Interviewer: The target is a bacterial cupin domain-containing protein, or possibly one domain of it: MQLIRASERIPSGAKPPSGGRFHGRASMRALHQTDAKSQVSFVHFEPGAHTMWHTHSGGQVLHIVEGNARVRTWGDKTHELAAGDTAIAPPGEKHWHGASLDAAMTQLAITSGETSWLEDV

The starting design is an 81-residue minibinder: SREEELERRLRELKRIGERIVRRAEKKYGDKLEASISLYIVGNLPVVIVEPRVKGKTILTFFIIEADGEIPIFVYVSPRKN

Modelled complex:
């Protein structure tokens, strides 16, 4: 059994996800990577921060741990999520996500496959 | 098959989730409502357990398989009171 305490979600000085494209500040703590294709992490976004448009070839589950989030699939409206909510991006679905404009957000991200970063939001 | 193996691993994580719910039921009695959600993300079985009292989540547990049959637990308090 491995335990990750709430105080250990995002350590001081944590960096954004490697190779990712973001507006604003994001910080990541990798928790586990099974093989090169799946990753479990916490990601924290400062207010207004978000990813650029992207896809995951194996899909992604996002669970909002704290704060308020925004998520948007290409061609759809922006949806707001609160702590306890989950967003599921199917394989290949173009989307972006991040914190609300006025509150920070921490998410648990379960990401599979290759990430393809697309245009700016 | 690969699909049968992933389903077997997910059932093992589900049993762990059910034990968490039983422990919460001992503490909170009939007031407890819990959800258990099951996912497979790529090749990774994931179970999410959310015990609730009076409609509020007490804690969220993520039970995630790592290195075959050794699960990791990630748990989250939704907020300070």
């Amino acid at each position: 059994m491995q335990l990750i305490r709430a105080s250990e979600r995002i350590p001081s000085g944590a960096k954004p996800p490697s190779g990712g494209r973001f507006h604003g500040r994001a910080s990541m703590r990798a928790l586990h990577q099974t093989d090169a294709k799946s990753q479990v992490s916490f990601v924290h976004f400062e207010p207004g921060a978000h990813t650029m448009w992207h896809t995951h070839s194996g899909g992604q589950v996002l669970h909002i741990v704290e704060g308020n989030a925004r998520v948007r699939t290409w061609g759809d409206k922006t949806h707001e999520l609160a702590a306890g909510d989950t967003a599921i991006a199917p394989p290949g679905e173009k989307h972006w996500h991040g914190a609300s404009l006025d509150a920070a957000m921490t998410q648990l991200a379960i990401t599979s496959g290759e990430t393809s970063w697309l245009e700016d939001v | 098959s690969r699909e049968e193996e992933l389903e077997r691993r997910l059932r093992e994580l589900k049993r762990i989730g059910e034990r968490i719910v039983r422990r919460a039921e001992k503490k909170y009695g009939d007031k407890l409502e819990a959800s258990i959600s099951l996912y497979i993300v790529g090749n990774l079985p994931v179970v999410i357990v959310e015990p609730r009292v009076k409609g509020k989540t007490i804690l969220t547990f993520f039970i995630i398989e790592a290195d075959g049959e050794i699960p990791i637990f990630v748990y989250v308090s939704p907020r300070k009171n």

What is the site like?

Designer: It is mostly beta strand. The target's Q2 to R5 form a short strand near the N terminus, while V40, F42, V61, I88, L108 and I110 offer hydrophobic side chains among polar ones such as H32, H63 and T86. The starting binder has no reliable placement on the target. Nothing here comes from an assay: all structures and effects on binding are model predictions.

Interviewer: What does S37Q, in the binder's first strand, do?

Designer: The predicted effect is about neutral. With serine or the longer glutamine, the binder's position is too uncertain for contacts to be read. The starting design stays.

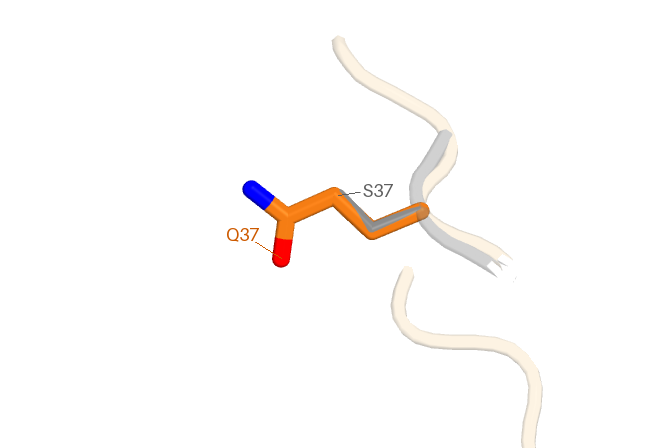
S37Q with the old binder laid onto the new pose, old side chain gray and new orange; target residues, blue in close-ups, are too distant to appear. Dashes in these pictures mark polar contacts in a single prediction; the text goes by what most predictions agree on, which may be fewer bonds.

Interviewer: And F62L in the third strand, with A66D in a loop?

Designer: The modelled interface improves greatly, making this the best design so far. The binder now has a well-defined position: L62 rests against the target's L108, while D66 hydrogen-bonds to the target's H32 and touches T34. Leucine may fit where a rigid ring does not, and aspartate offers a polar group that alanine lacks. The credit cannot be divided, and both changes carry forward.

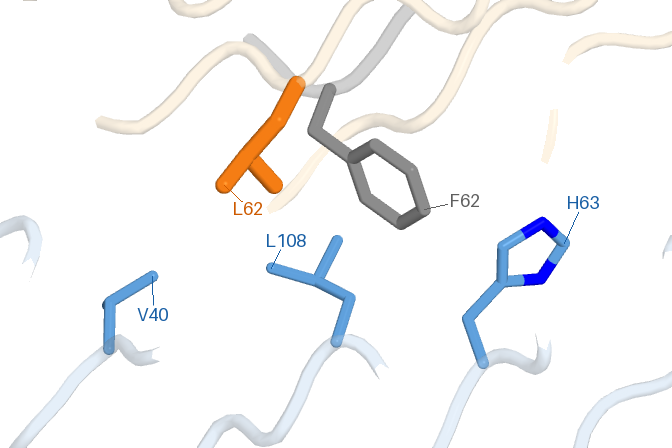
F62L with target residues V40, H63 and L108.

Interviewer: How does V74E, in the fourth strand, compare with that design?

Designer: It is expected to reduce affinity, so valine stays. V74 touches the target's M1 and L3 and forms backbone hydrogen bonds with Q2 and I4. Glutamate keeps only L3 and I4, and the binder's Y39, I64 and V76 also lose interactions, though L62 gains the target's I110. A charged side chain with less preference for strands probably loosens the pairing.

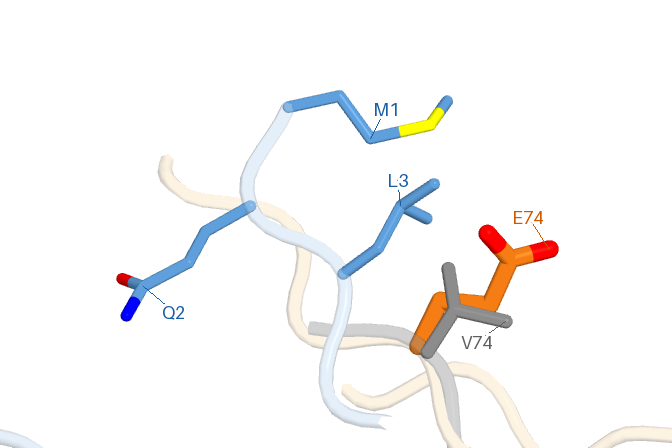
V74E beside the target's M1, Q2 and L3.

Interviewer: What about L44F in the second strand?

Designer: The modelled interface deteriorates sharply. L44 sits against the target's T34 and S38, whereas with phenylalanine the binder cannot be placed reliably. The ring may be too bulky for that spot.

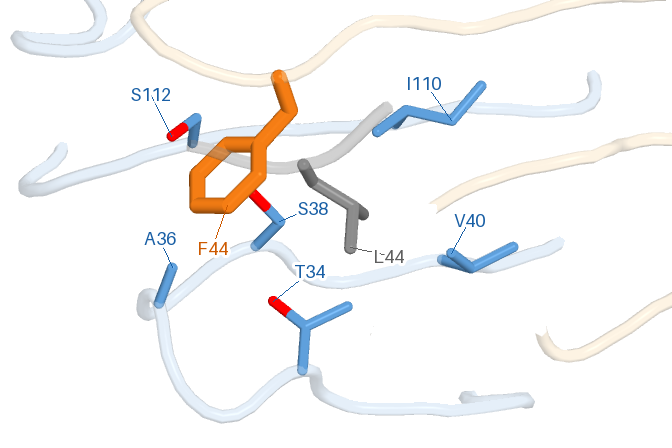
L44F among target residues including T34, S38 and I110.

Interviewer: Suppose two loop positions change together, D66Y and P78H.

Designer: The predicted effect is strongly negative. In the best design so far, D66 bonds to the target's H32, and P78 lies against the target's A6 and E66. With both replaced by aromatic residues, no dependable arrangement emerges. This design alone cannot say which change is responsible.

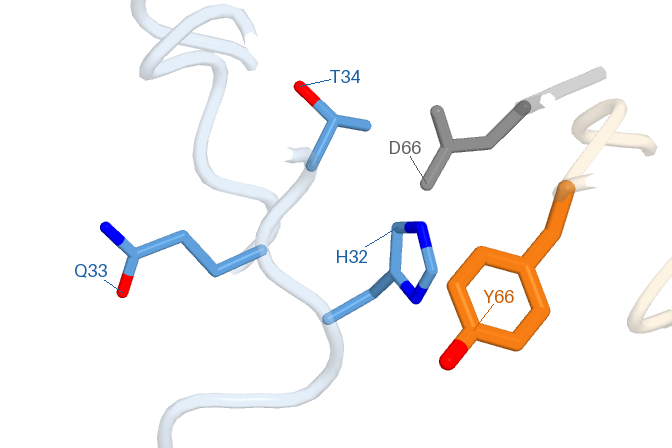
D66Y with the target's H32, Q33 and T34.

Interviewer: What happens with V76W in the fourth strand?

Designer: Expected affinity is essentially unchanged, and valine is kept. V76 makes backbone hydrogen bonds with the target's I4 and A6 and touches R5; tryptophan meets S7 instead. The binder's L62 and I72 gain hydrophobic contacts while F73 and V74 lose their hold on the target's Q2, so gains and losses may cancel.

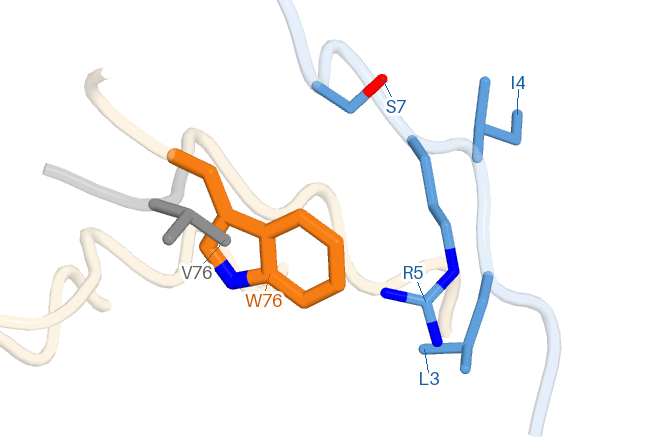
V76W near target residues L3, I4, R5 and S7.

Interviewer: And I48Q in the second strand?

Designer: It is expected to reduce affinity greatly. I48 leans on the target's H63, and with glutamine the binder's placement becomes uncertain. Isoleucine favors strands and offers a nonpolar surface to the histidine ring; a flexible amide probably serves less well on both counts.

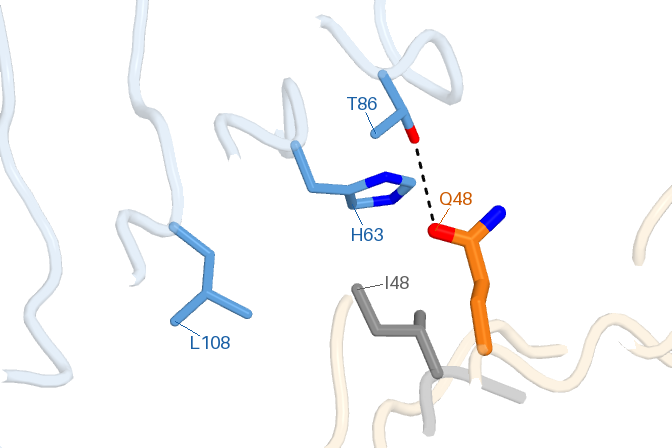
I48Q with the target's H63, T86 and L108.

Interviewer: What if I48Q comes with L62M?

Designer: Again the modelled interface deteriorates severely. The contacts of I48 with the target's H63 and of L62 with its L108 give way to an unresolved complex. I48Q does that alone, so all this shows about methionine is that it brings no rescue.

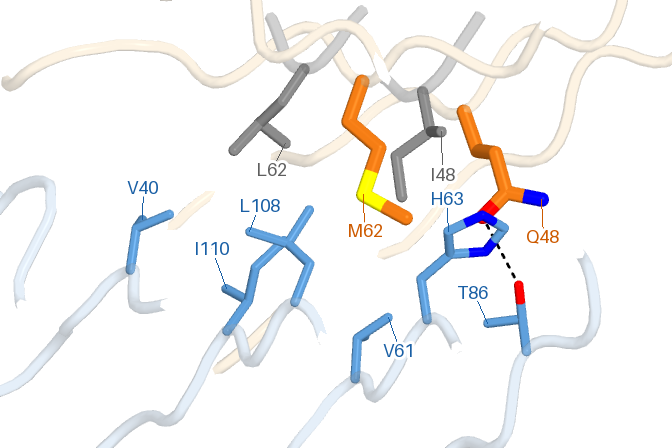
L62M and I48Q amid target residues including H63, L108 and I110.

Interviewer: How about I48V together with I64M in the third strand?

Designer: The predicted effect is very negative. These isoleucines touch the target's H63 and H32 respectively, and without them the binder finds no clear position. Valine is shorter and methionine is unbranched, so shape may matter beyond hydrophobicity, though neither change is isolated.

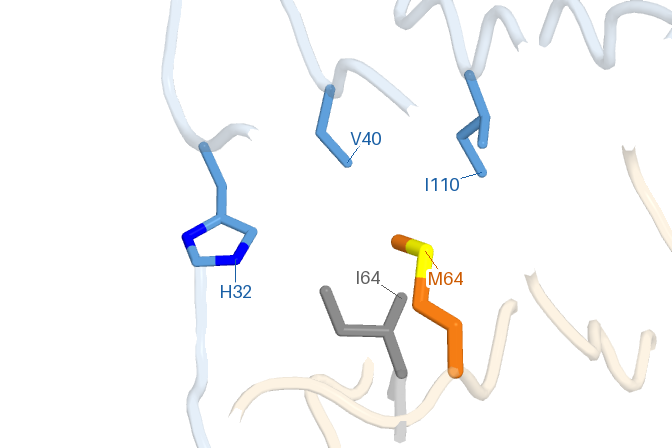
I64M beside the target's H32, V40 and I110.

Interviewer: What does Y39R do in the first strand?

Designer: The modelled interface deteriorates markedly. Y39 covers the target's V61, T86 and I88 and hydrogen-bonds to T86. With arginine, the docking is unreliable. Tyrosine plausibly suits this patch by combining a broad ring with a hydroxyl, whereas arginine brings charge to a largely nonpolar surface.

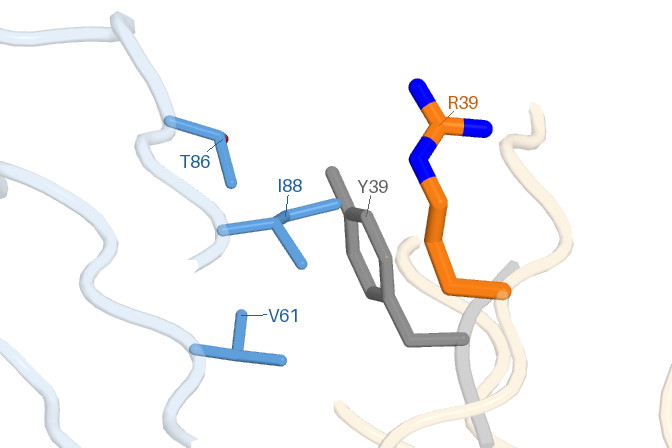
Y39R with target residues V61, T86 and I88.

Interviewer: And L62V?

Designer: That is expected to reduce affinity, so leucine remains. Both side chains reach the target's L108, but with valine the binder's Y39 loses its hydrogen bond to the target's T86. The shorter side chain may alter how the sheet sits, although the local contact does not explain the result.

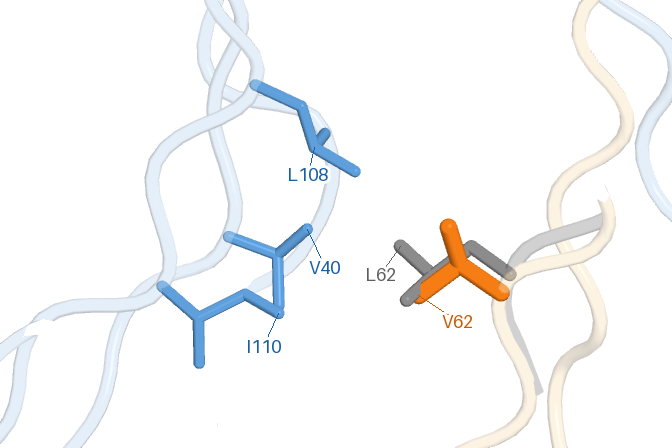
L62V near the target's V40, L108 and I110.

Interviewer: What follows from V46L in the second strand, plus D66H?

Designer: The predicted effect is negative. Leucine retains valine's contact with the target's I110, and histidine still hydrogen-bonds to the target's H32 but no longer touches T34. The binder shifts, separating I72 from the target's Q2, and F73 from Q2 and H32. Either change could cause this, even with its main local contact preserved.

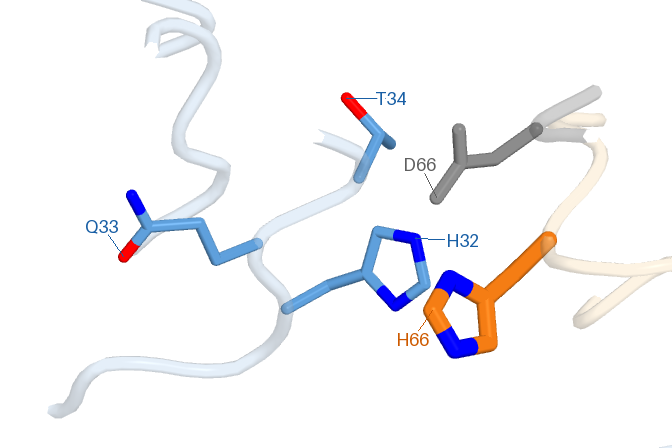
D66H alongside target residues H32, Q33 and T34.

Interviewer: How does I72L fare in the fourth strand?

Designer: The modelled interface deteriorates. I72 forms a backbone hydrogen bond with the target's Q2, while leucine meets H32 in a shifted complex. The binder's Y75 and V76 gain contacts, but F73 leaves the target's Q2, L31 and H32. Isoleucine's branching near the backbone may help keep the paired strands aligned.

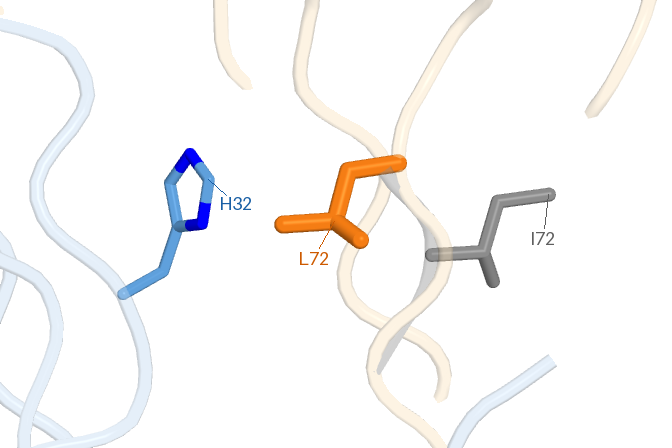
I72L and the target's H32, with the old binder laid onto the new pose.

Interviewer: What about G42A in a loop?

Designer: It is expected to reduce affinity substantially. G42 makes a backbone hydrogen bond with the target's G58, and alanine leaves the binder without a trustworthy placement. The loop may need backbone angles that favor glycine, or lack room for a methyl group.

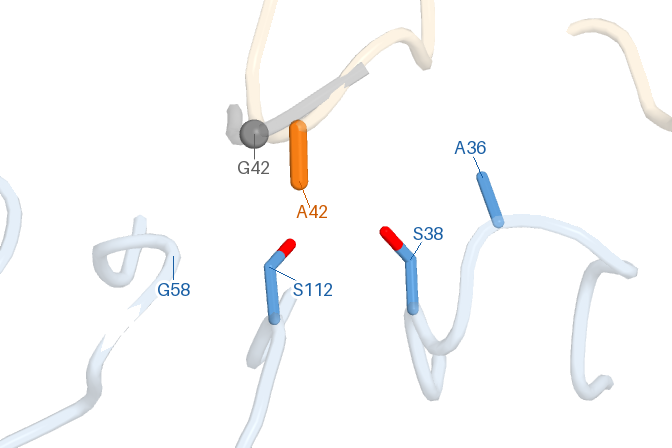
G42A with the target's A36, S38, G58 and S112.

Interviewer: And D66Y by itself?

Designer: The predicted effect is strongly negative. Aspartate's fit against the target's H32 and T34 gives way to an ill-defined complex, so D66Y does this damage without P78H. A small polar residue seems better suited here than a large ring. The best design so far still has only F62L and A66D.

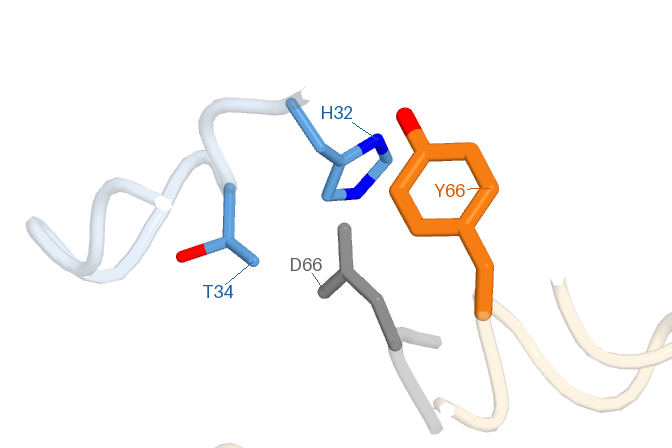
D66Y next to target residues H32 and T34.

Interviewer: What does E50T do in the second strand?

Designer: The modelled interface improves, and this becomes the best design so far. Glutamate lies against the target's H63 and hydrogen-bonds to it, whereas threonine only grazes it, so the contacts do not explain the gain. Threonine's preference for strands, or the removal of a charge from the interface, may outweigh the lost bond.

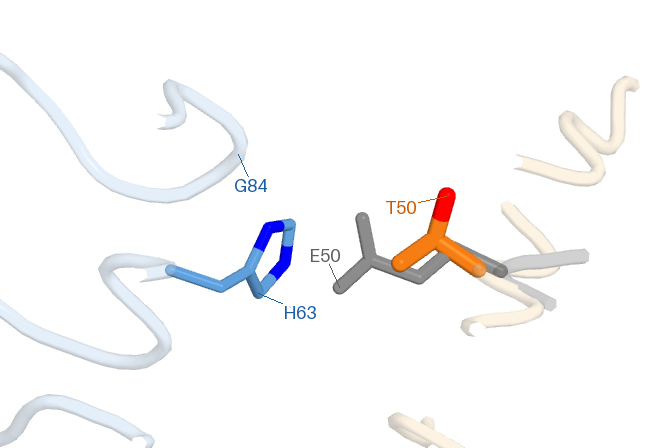
E50T with the target's H63 and G84.

Interviewer: With T50 in place, what about Y75W in the fourth strand?

Designer: The predicted effect is negative, and tyrosine stays. Y75 contacts the target's I4, A6, F42 and V65. Tryptophan trades A6 for L108, and the binder's T60 loses touch with the target's V65. The larger ring may disturb the packing around it.

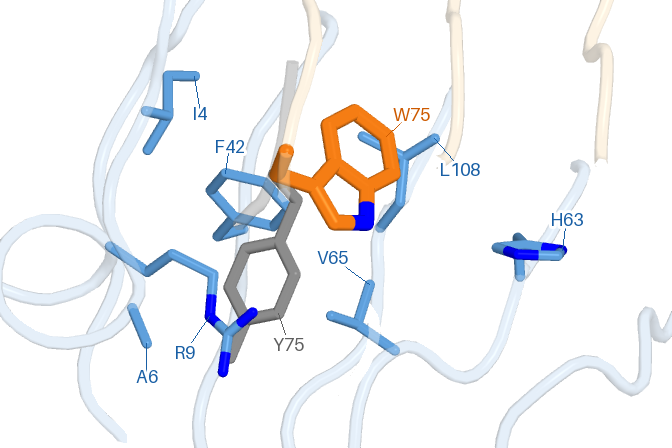
Y75W among target residues including I4, A6, F42, V65 and L108.

Interviewer: And T57V in a loop?

Designer: It is expected to enhance affinity, and the change is kept. Threonine has no consistent target contact, while valine brushes the target's A83 and G84, and the binder's Y75 gains contact with the target's E66. A methyl in place of a hydroxyl may help the loop settle, but such light contact leaves the reason uncertain.

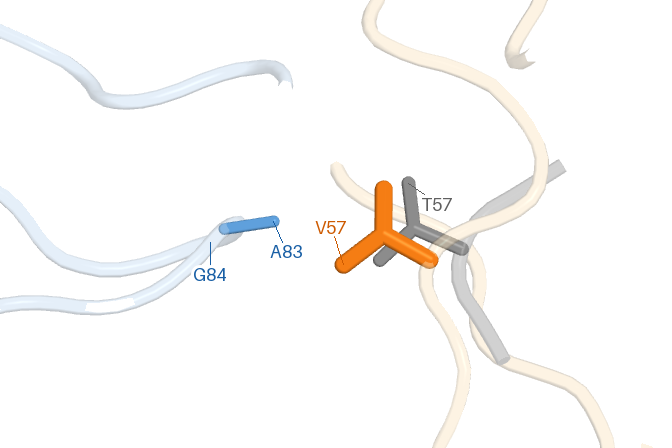
T57V beside the target's A83 and G84.

Interviewer: Which design is best overall?

Designer: The one with E50T, T57V, F62L and A66D. Its modelled interface improves greatly on the start and is predicted with confidence. Its sequence is: SREEELERRLRELKRIGERIVRRAEKKYGDKLEASISLYIVGNLPVVIVTPRVKGKVILTFLIIEDDGEIPIFVYVSPRKN

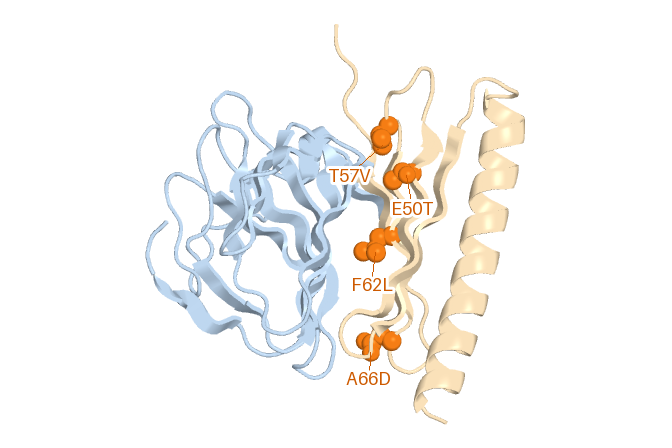
The whole final complex, target pale blue and binder pale orange, with side chains that differ from the start as orange spheres.

Interviewer: So what does this target want from a binder?

Designer: The predictions favor a binder strand that pairs through I72, V74 and V76 with the backbone of the target's Q2, I4 and A6. Beta-branched hydrophobic residues suit 72 and 74, while 76 tolerates tryptophan. Between them, F73 meets the target's L31 and H32, and Y75 spans its F42, V65 and E66.

Across the sheet, they favor tyrosine at 39 over the target's V61, T86 and I88, and medium-sized aliphatic residues: L44 by the target's S38, I48 on H63, L62 on L108 and I64 on H32. Glycine suits 42, and aspartate at 66 supplies a hydrogen bond to the target's H32. At the margins, threonine is preferred at 50 and valine at 57.

They argue against arginine at 39, glutamate at 74, glutamine at 48, bulky rings at 44 or 66, and a larger ring at 75. Even the conservative changes G42A, L62V and I72L are expected to reduce affinity, which suggests that this target asks for a close match in shape as well as hydrophobicity.